A minibinder for the exodeoxyribonuclease 7 small subunit

The binder covers a long, helical surface of the small subunit of bacterial exodeoxyribonuclease 7, where leucines, isoleucines and aromatic rings lie among charged side chains. The binder itself has 84 residues in four helices. All structures and outcomes here are computed predictions, untested by experiment.

Target sequence: MKFEDKIKRIDAISEILDEGNVSLDEMTKLYEEGLSLASDCRKYLEKAELKIIDITNKFAETEDEN

Starting binder: SSIEDLSPEEFFEEVKEIKEKEAKLEAILKSPDFYKRLEEKTGLSEEEVEEVLKKLQKKVKEEGMPFDDAIDELEKLLEEKKKQ

This is the structural model for those sequences.
Amino acid sequence: MKFEDKIKRIDAISEILDEGNVSLDEMTKLYEEGLSLASDCRKYLEKAELKIIDITNKFAETEDEN
Amino acid sequence: SSIEDLSPEEFFEEVKEIKEKEAKLEAILKSPDFYKRLEEKTGLSEEEVEEVLKKLQKKVKEEGMPFDDAIDELEKLLEEKKKQ
């Protein structure tokens, strides 16, 4: 499942949860699916950020010292 | 605690954070500082770096390429330009 497809599914889940026209069991399943997809998306974006840093061969611009 | 982890508010906050991170990465790809770092690292001209980054931005926005794949493509395109 591609990143864009995961985002589209997350958005669809958000709409269903906002309407609230589903059973509690269905809401719980959608919520769990949505959080799992969000975790996957967050990991992908974190990897992309690290690769950008590696390409530039520079320390991330944070206040943290080594 | 665990009970609070099932709230819809947590889901919507996670979605917001993902959208913010995505926007941050797009901004980095457009930043002049990033262009300058690429020129210095690769030895490519300003025009060559701009061409590569604009192709990449199109793929991410218009074709839905994941950022992870887009970064791998960036490395490939920069290496091809250096061989010229």
């Amino acid at each position: 499942m591609k990143f864009e497809d995961k985002i589209k599914r997350i958005d669809a889940i958000s709409e269903i949860l906002d309407e609230g026209n589903v059973s509690l069991d269905e809401m719980t399943k959608l919520y769990e699916e949505g959080l799992s997809l969000a975790s996957d998306c967050r990991k992908y974006l974190e990897k992309a950020e690290l690769k950008i840093i590696d390409i530039t061969n520079k320390f991330a611009e944070t206040e943290d010292e080594n | 605690s665990s009970i609070e982890d099932l709230s819809p508010e947590e889901f919507f906050e996670e979605v917001k954070e993902i959208k913010e991170k995505e926007a941050k990465l797009e901004a980095i790809l457009k930043s002049p500082d990033f262009y300058k770092r690429l020129e210095e690292k690769t030895g490519l001209s300003e025009e060559e770096v701009e061409e590569v980054l604009k192709k990449l931005q199109k793929k991410v926005k218009e074709e839905g390429m994941p950022f992870d794949d887009a970064i791998d493509e960036l490395e490939k395109l920069l290496e091809e330009k250096k061989k010229q």

Each step applies changes to the parent, meaning the best design so far. Changes and helix numbers always refer to the binder, and target residues are identified as such.

Step 1. p.Asp5Glu + p.Phe67Tyr alters an N-terminal loop residue that grazes target Tyr31 and Leu35, and a helix 4 ring resting on target Leu45. With these changes, the complex is predicted to form about as readily, and the starting design remains the parent. Glu5 makes no lasting contact, while Tyr67 still meets target Leu45, suggesting room for the added hydroxyl.

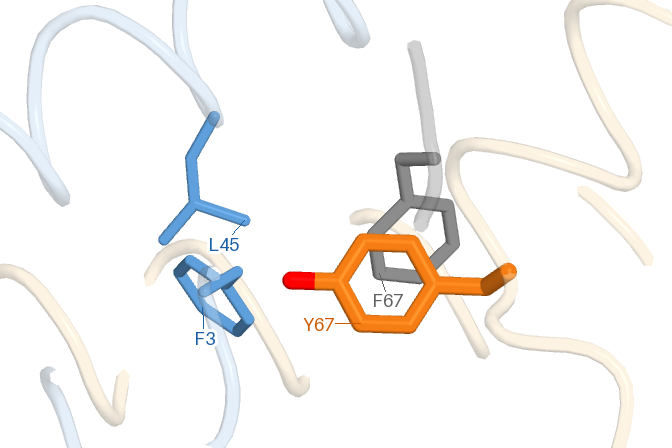
p.Phe67Tyr with the old binder laid onto the new pose, showing the old side chain in gray, the new in orange, and target Phe3 and Leu45 in blue. Here and below, any dashes link polar atoms that lie close in one sampled model; the text goes by what most predictions agree on, which may be fewer bonds.

Step 2. p.Glu22Tyr + p.Leu25Arg affects helix 1, where Glu22 touches target Phe3 and Leu25 lies against target Leu45 and Glu49. Predicted binding after these changes: greatly reduced. The binder can no longer be placed reliably. A charge in place of a packed leucine, or a bulky ring at position 22, could be responsible.

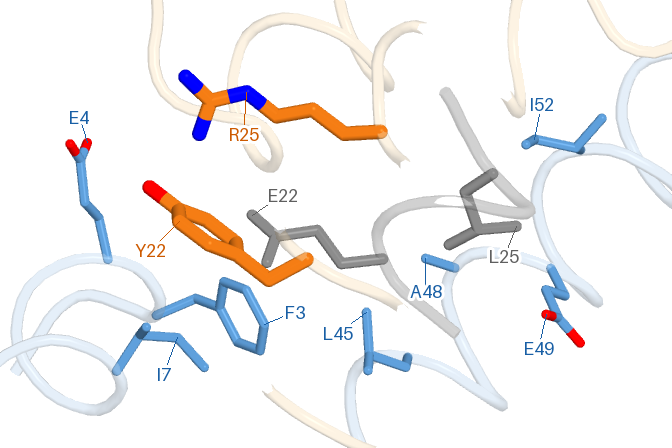
p.Glu22Tyr + p.Leu25Arg near target Phe3, Leu45, Glu49 and Ile52.

Step 3. p.Phe11His + p.Glu14Asp also lies in helix 1. Phe11 nestles among target Ile10, Ile13, Ser14, Leu17, Tyr31, Gly34 and Leu35, while Glu14 touches target Leu35 and forms a salt bridge with Arg42. Modelled affinity stands below the parent's. His11 retains only target Ser14 and Leu17 and adds a hydrogen bond to Asp18. Since Asp14 keeps the salt bridge, the likelier cause is a polar ring in a largely hydrophobic pocket.

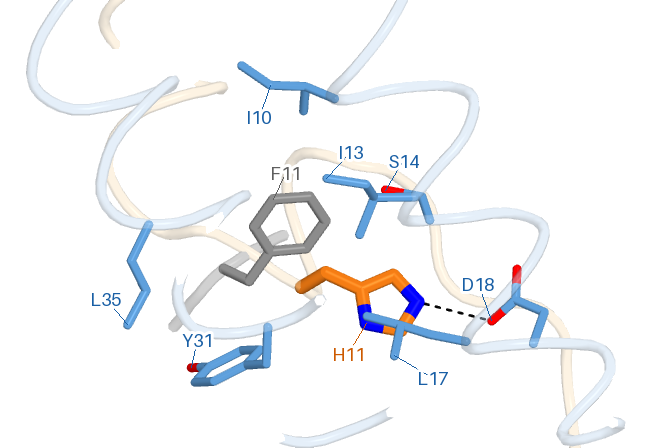
p.Phe11His among target Ile10, Leu17, Asp18, Tyr31 and Leu35.

Step 4. p.Glu10Arg + p.Glu14Asp + p.Glu63Arg replaces the helix 1 glutamates that hydrogen-bond to target Tyr31 and pair with target Arg42, plus one in helix 3 with no regular contact. Under these changes, computed binding is essentially unaffected, and the parent stays. Arg10 leans on target Leu35, and Asp14 only brushes target Arg42. Either the old polar contacts matter little or the new packing compensates.

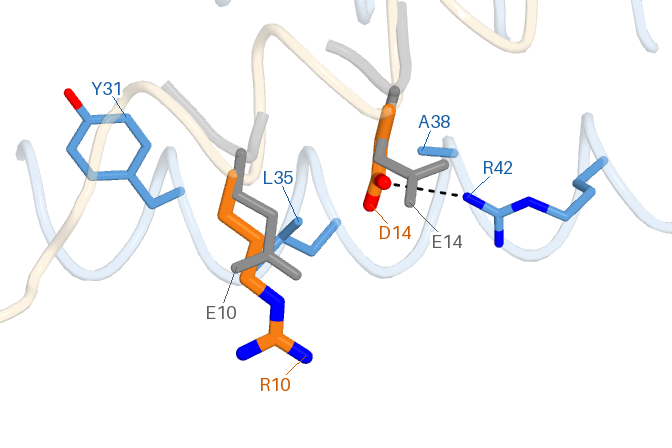
p.Glu10Arg + p.Glu14Asp beside target Tyr31, Leu35, Ala38 and Arg42.

Step 5. p.Asp5Leu + p.Glu22Asp makes the loop residue near target Tyr31 hydrophobic and shortens the side chain touching target Phe3. The variant is predicted to engage the target about as strongly as the parent, which is retained. Leu5 finds no stable partner and Asp22 merely grazes target Leu45, so the glutamate's contact with target Phe3 seems dispensable.

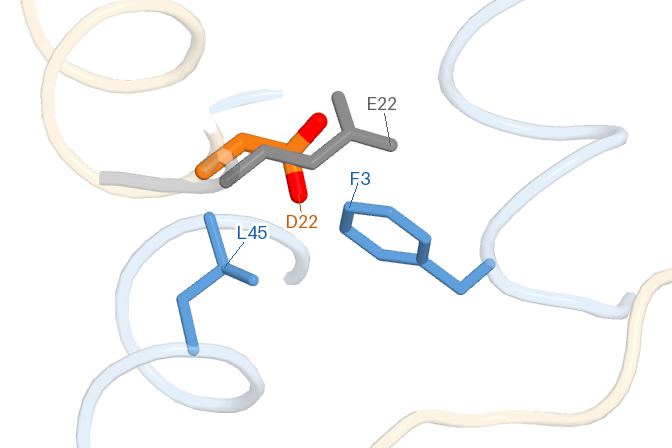
p.Glu22Asp near target Phe3 and Leu45.

Step 6. p.Glu14Asp + p.Leu38Thr + p.Glu63His involves the partner of target Arg42, a helix 2 leucine lightly touching target Ile55, and the noncontacting Glu63. When these changes enter the parent, predicted binding declines sharply, and no dependable pose emerges. Asp14 and another substitution at position 63 are tolerated in step 4, so suspicion falls on Thr38, whose polar, branched side chain may unsettle helix 2.

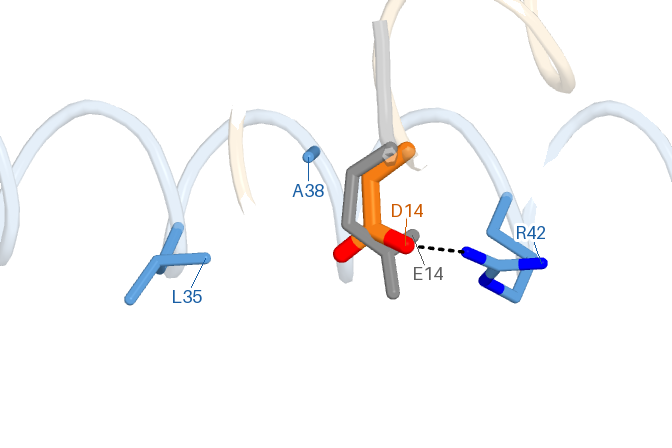
p.Glu14Asp beside target Leu35, Ala38 and Arg42.

Step 7. p.Ser7Trp + p.Lys19Ala + p.Arg37Asn spans three sites. The loop's Ser7 makes a backbone hydrogen bond to target Tyr31, Lys19 in helix 1 pairs with target Asp11, and Arg37 in helix 2 rests on target Thr56. With these changes, the complex is expected to form less readily. Its geometry is uncertain, leaving removal of the salt bridge as one possible cause among several.

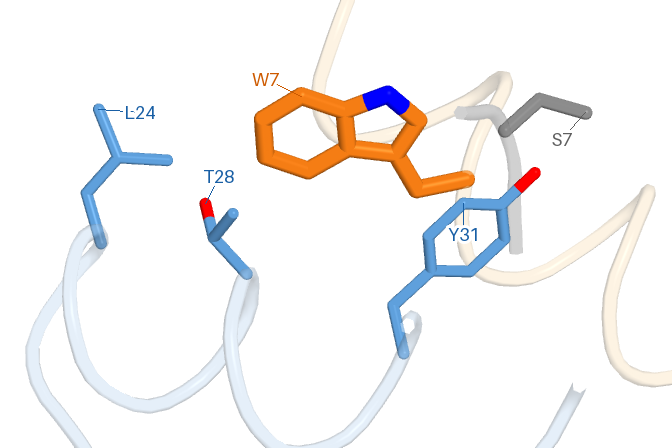
p.Ser7Trp near target Leu24, Thr28 and Tyr31.

Step 8. p.Glu10Lys + p.Val15Ala + p.Ile18Val reverses the charge beside target Tyr31 and trims two helix 1 residues, Val15 on target Ile10 and Ile18 on target Ala38 and Cys41. Predicted binding afterward: roughly unchanged, so the parent stays. Lys10 meets target Leu35, Ala15 scarcely reaches target Ile10, and Val18 keeps both partners while adding target Arg42. Modest trimming appears tolerable here.

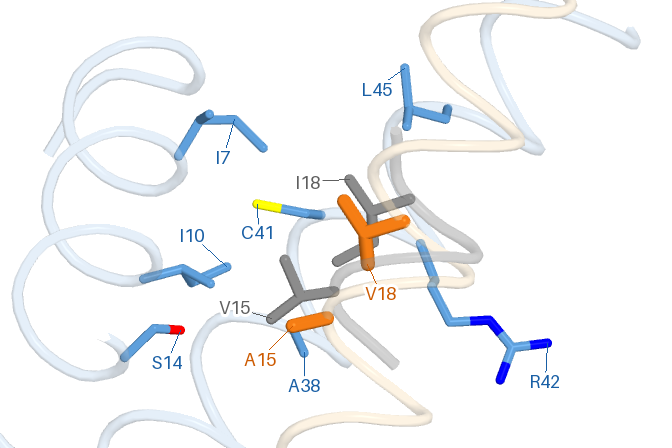
p.Val15Ala + p.Ile18Val facing target Ile10, Ala38, Cys41 and Arg42.

Step 9. p.Leu6Val + p.Glu10Ala + p.Glu14Asp shortens two residues contacting target Tyr31, along with the partner of target Arg42. Computed affinity stands about level with the parent's, and the changes are not kept. Val6 shifts to target Glu32, Ala10 grazes target Leu35, and Asp14 sits on target Ala38 without its salt bridge. Neither glutamate appears essential.

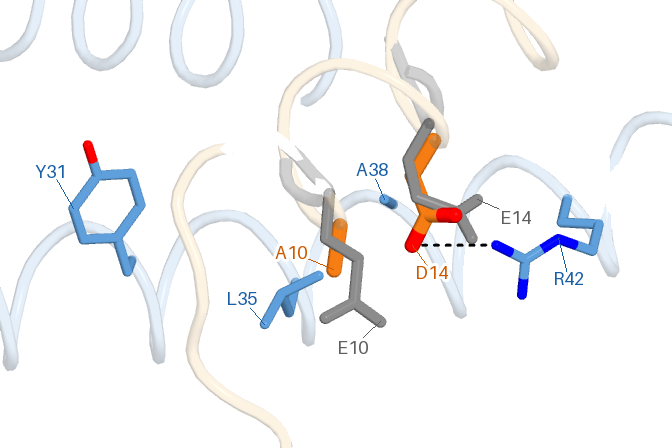
p.Glu10Ala + p.Glu14Asp near target Tyr31, Leu35, Ala38 and Arg42.

Step 10. p.Phe11Lys + p.Glu14Gln replaces the ring between target Leu17 and Leu35 and neutralizes the glutamate facing target Arg42. Under these changes, predicted binding is far worse, with no trustworthy placement. Because position 14 can lose its salt bridge, as in step 9, the probable cause is lysine's charge in the hydrophobic pocket.

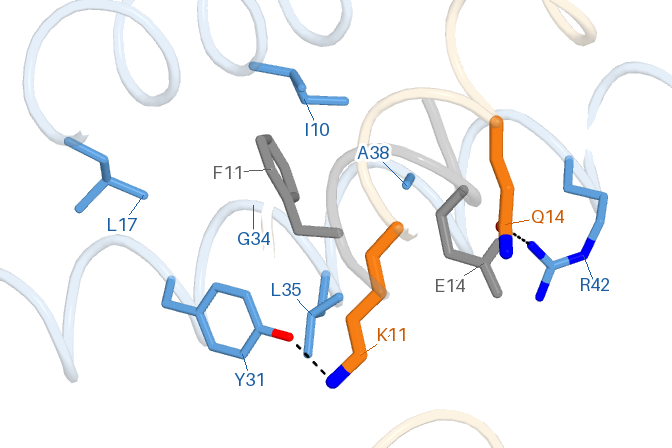
p.Phe11Lys + p.Glu14Gln among target Leu17, Tyr31, Leu35 and Arg42.

Step 11. p.Phe12Ile + p.Glu79Lys exchanges a helix 1 ring lying on target Ser14, Leu17 and Asp18, and a helix 4 residue without steady contact. The variant is predicted to engage the target more strongly and becomes the parent. Ile12 keeps the same partners, and Lys79 has none. Binder Ile3, Val15 and Ile18 gain packing on target Ala38, Ser14 and Ile10 respectively, although Phe11 loses target Ile10 and Tyr31. The smaller residue may let helix 1 resettle, but neither change is tested alone.

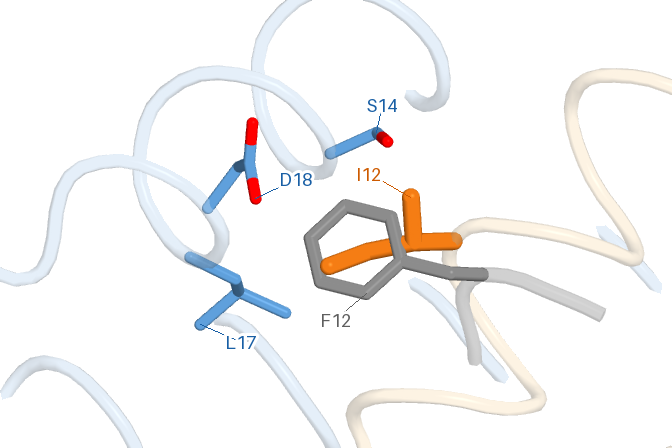
p.Phe12Ile against target Ser14, Leu17 and Asp18.

Step 12. p.Lys21Tyr + p.Phe67Pro + p.Asp68Gly spans helices 1 and 4. Lys21 touches target Leu45 and pairs with Glu49, Phe67 rests on target Leu45 and Ala48, and Asp68 forms salt bridges with target Lys47 and Lys51. When these changes are introduced, modelled binding improves greatly, giving a new parent. Tyr21 covers target Leu45, Glu46 and Glu49, hydrogen-bonding to the last. Pro67 makes little contact, but the backbones of binder Gly68 and Asp69 bond to target Tyr44, and binder Pro66 reaches target Glu4. The broad tyrosine ring and a closer approach of helix 4 may both contribute.

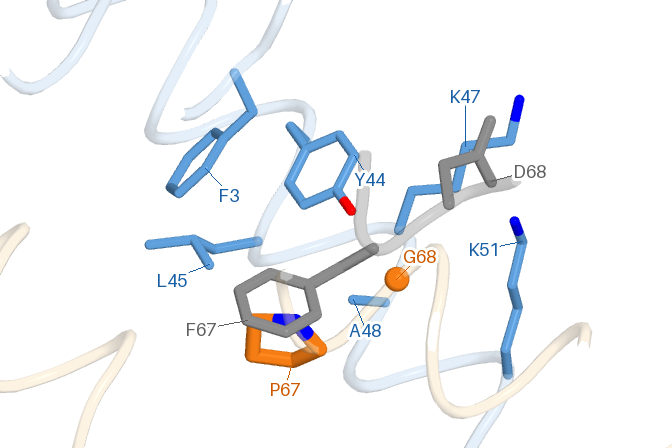
p.Phe67Pro + p.Asp68Gly near target Tyr44, Leu45, Lys47 and Lys51.

Step 13. p.Glu14Asp + p.Leu25Trp + p.Lys41Gly alters the partner of target Arg42, the leucine against target Leu45, Glu49 and Ile52, and a helix 2 lysine on target Thr56. With these changes, the complex is predicted to form far less readily, and its arrangement is unresolved. Tryptophan may be too large for the leucine's place, and glycine may loosen helix 2.

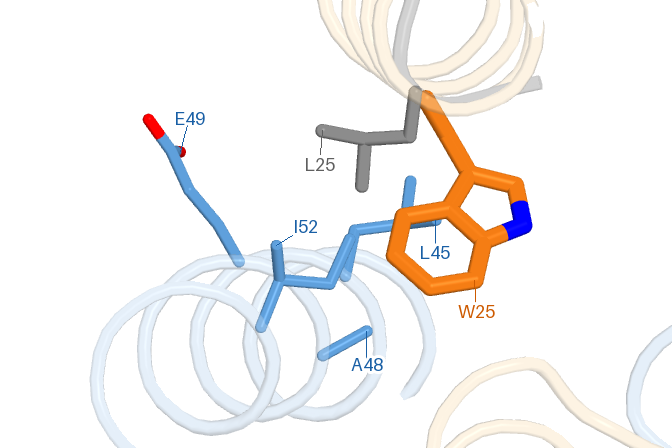
p.Leu25Trp facing target Leu45, Ala48, Glu49 and Ile52.

Step 14. p.Lys19Tyr + p.Lys41Ser replaces the lysines that pair with target Asp11 and rest on target Thr56. Predicted binding after these changes: reduced. Tyr19 lies on target Ile7 and hydrogen-bonds to Asp11, while Ser41 keeps target Thr56 and bonds to the target backbone at Ile55 and Ala60. As in step 7, losing the Lys19 salt bridge is a plausible but unisolated cause.

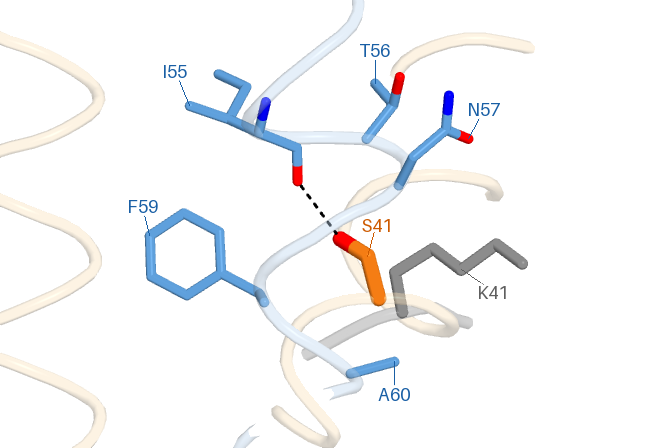
p.Lys41Ser beside target Ile55, Thr56 and Ala60.

Step 15. p.Ile3Val + p.Lys41Leu affects a loop residue on target Leu35 and the lysine on target Thr56. Expected affinity stands roughly level with that of the parent, which is kept. Both contacts survive, and Leu41 adds target Ala60, suggesting that position 41 does not need a charge.

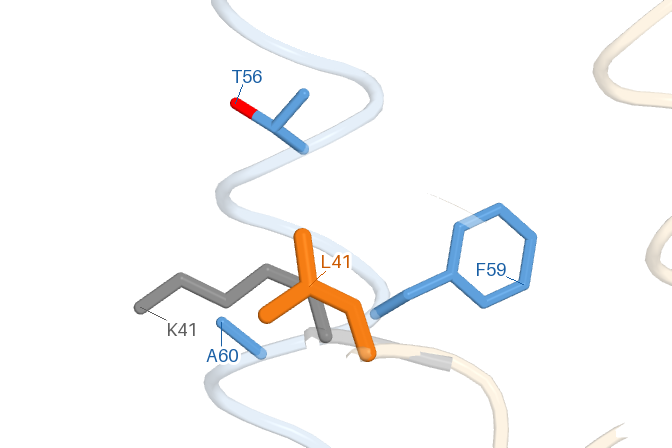
p.Lys41Leu near target Thr56, Phe59 and Ala60.

Step 16. p.Leu29Glu + p.Pro67Gly replaces a helix 1 leucine on target Ile52 and the proline skimming target Tyr44 and Ala48. Under these changes, computed binding is much worse. Glu29 has no steady contact, Gly67 grazes target Tyr44, and binder Pro66 loses target Phe3 and Glu4. Lost hydrophobic packing and a more flexible start to helix 4 are both plausible reasons.

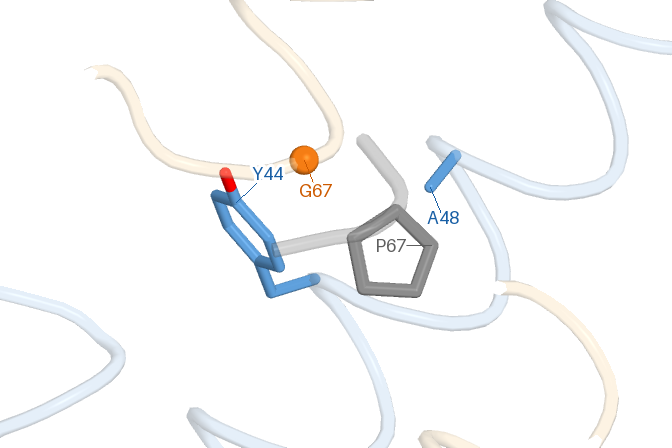
p.Pro67Gly beside target Tyr44 and Ala48.

Step 17. p.Pro8Met + p.Glu22Lys + p.Glu75Ala involves helices 1 and 4. Pro8 grazes target Tyr31, Glu22 lies on target Phe3 and Leu45, and Glu75 pairs with target Lys58. The variant is predicted to engage the target more strongly and becomes the parent. Met8 settles against target Met27 and Tyr31, Lys22 keeps the old packing and adds a salt bridge to target Glu4, and Ala75 only brushes target Ile55. The new contacts together seem to outweigh the lost ion pair.

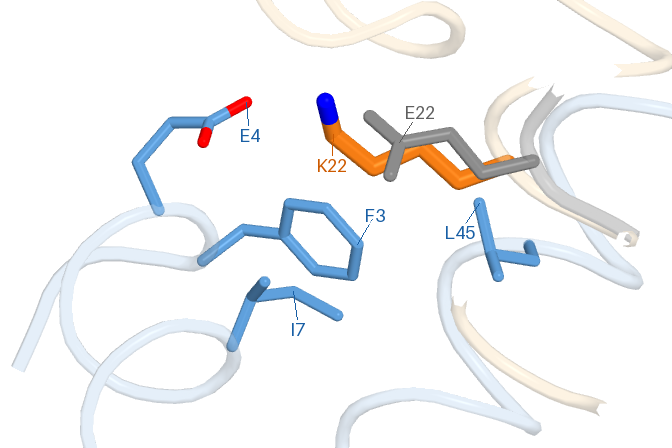
p.Glu22Lys near target Phe3, Glu4 and Leu45.

Step 18. p.Lys41Arg + p.Leu74His alters the lysine on target Thr56 and a helix 4 leucine on target Ile55. When these changes enter the parent, modelled binding declines steeply. Arg41 keeps target Thr56 and bonds to its backbone, but His74 loses target Ile55, as do binder Phe34 and Leu78. The polar histidine probably disrupts this hydrophobic cluster.

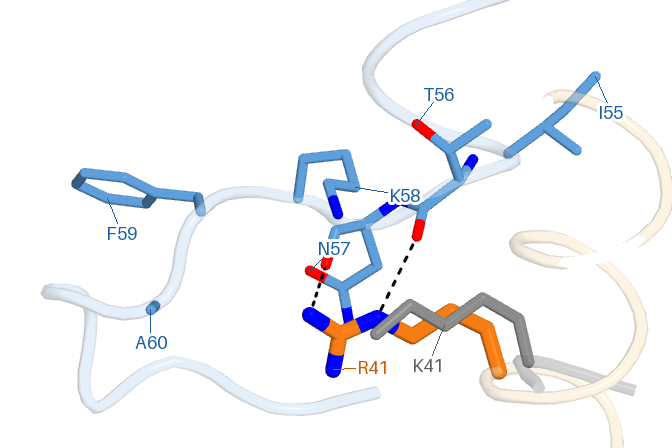
p.Lys41Arg beside target Ile55, Thr56 and Ala60.

Step 19. p.Ile12His + p.Val15Met + p.Gly68Tyr replaces Ile12 on target Leu17 and Asp18, Val15 on target Ile10 and Ser14, and the glycine bonded to target Tyr44. With these changes, the complex is predicted to form far less readily. Tyr68 keeps the backbone bond and adds packing on target Tyr44 and Lys51. However, His12 hardly makes contact, Met15 holds only target Ile10, and binder Ile3 loses target Ala38, Ser39 and Arg42. Poorer seating of helix 1 may be responsible, though Tyr68 cannot be excluded.

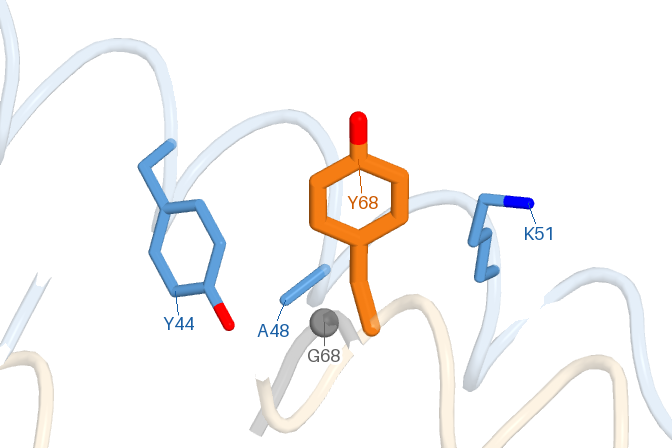
p.Gly68Tyr near target Tyr44, Ala48 and Lys51.

The best design is the product of step 17, which also carries the changes of steps 11 and 12. It is predicted to bind far better than the starting binder, and its interface is modelled with confidence.

Final binder: SSIEDLSMEEFIEEVKEIKEYKAKLEAILKSPDFYKRLEEKTGLSEEEVEEVLKKLQKKVKEEGMPPGDAIDELAKLLKEKKKQ

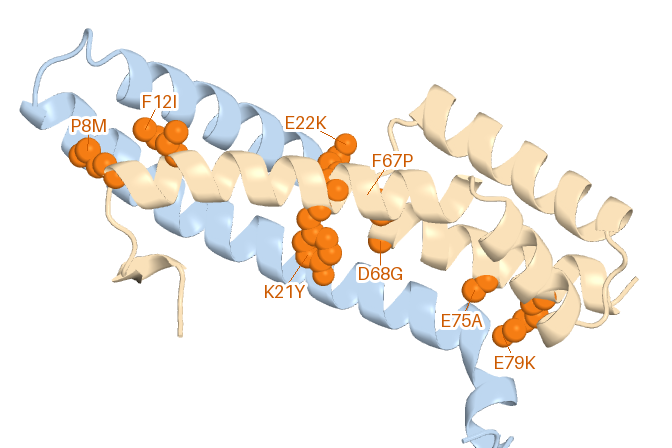
The final complex, with the target in pale blue, the binder in pale orange, and side chains that differ from the start as orange spheres.

The predictions favor a hydrophobic stripe along binder helix 1. Phe11 fills the pocket around target Leu17 and Leu35, Ile12, Val15 and Ile18 continue the stripe, and Leu25 and Leu29 cover target Leu45 and Ile52. A second nonpolar group, binder Phe34, Leu38, Ile71, Leu74 and Leu78, surrounds target Ile55.

Around these patches, the favored design places Lys19 and Lys22 opposite target Asp11 and Glu4, Tyr21 over target Glu49, Met8 on target Met27 and Tyr31, and Pro67 and Gly68 beside target Tyr44. Support for each comes from combined changes. Binder positions 5, 10 and 14 appear more forgiving.

The predictions argue against polar or charged residues at binder positions 11, 12, 25, 29, 38 and 74, against a bulky ring at 25, and against giving up the positive charge at 19. Extra hydrogen bonds at the edges do not appear to repay the loss of hydrophobic packing.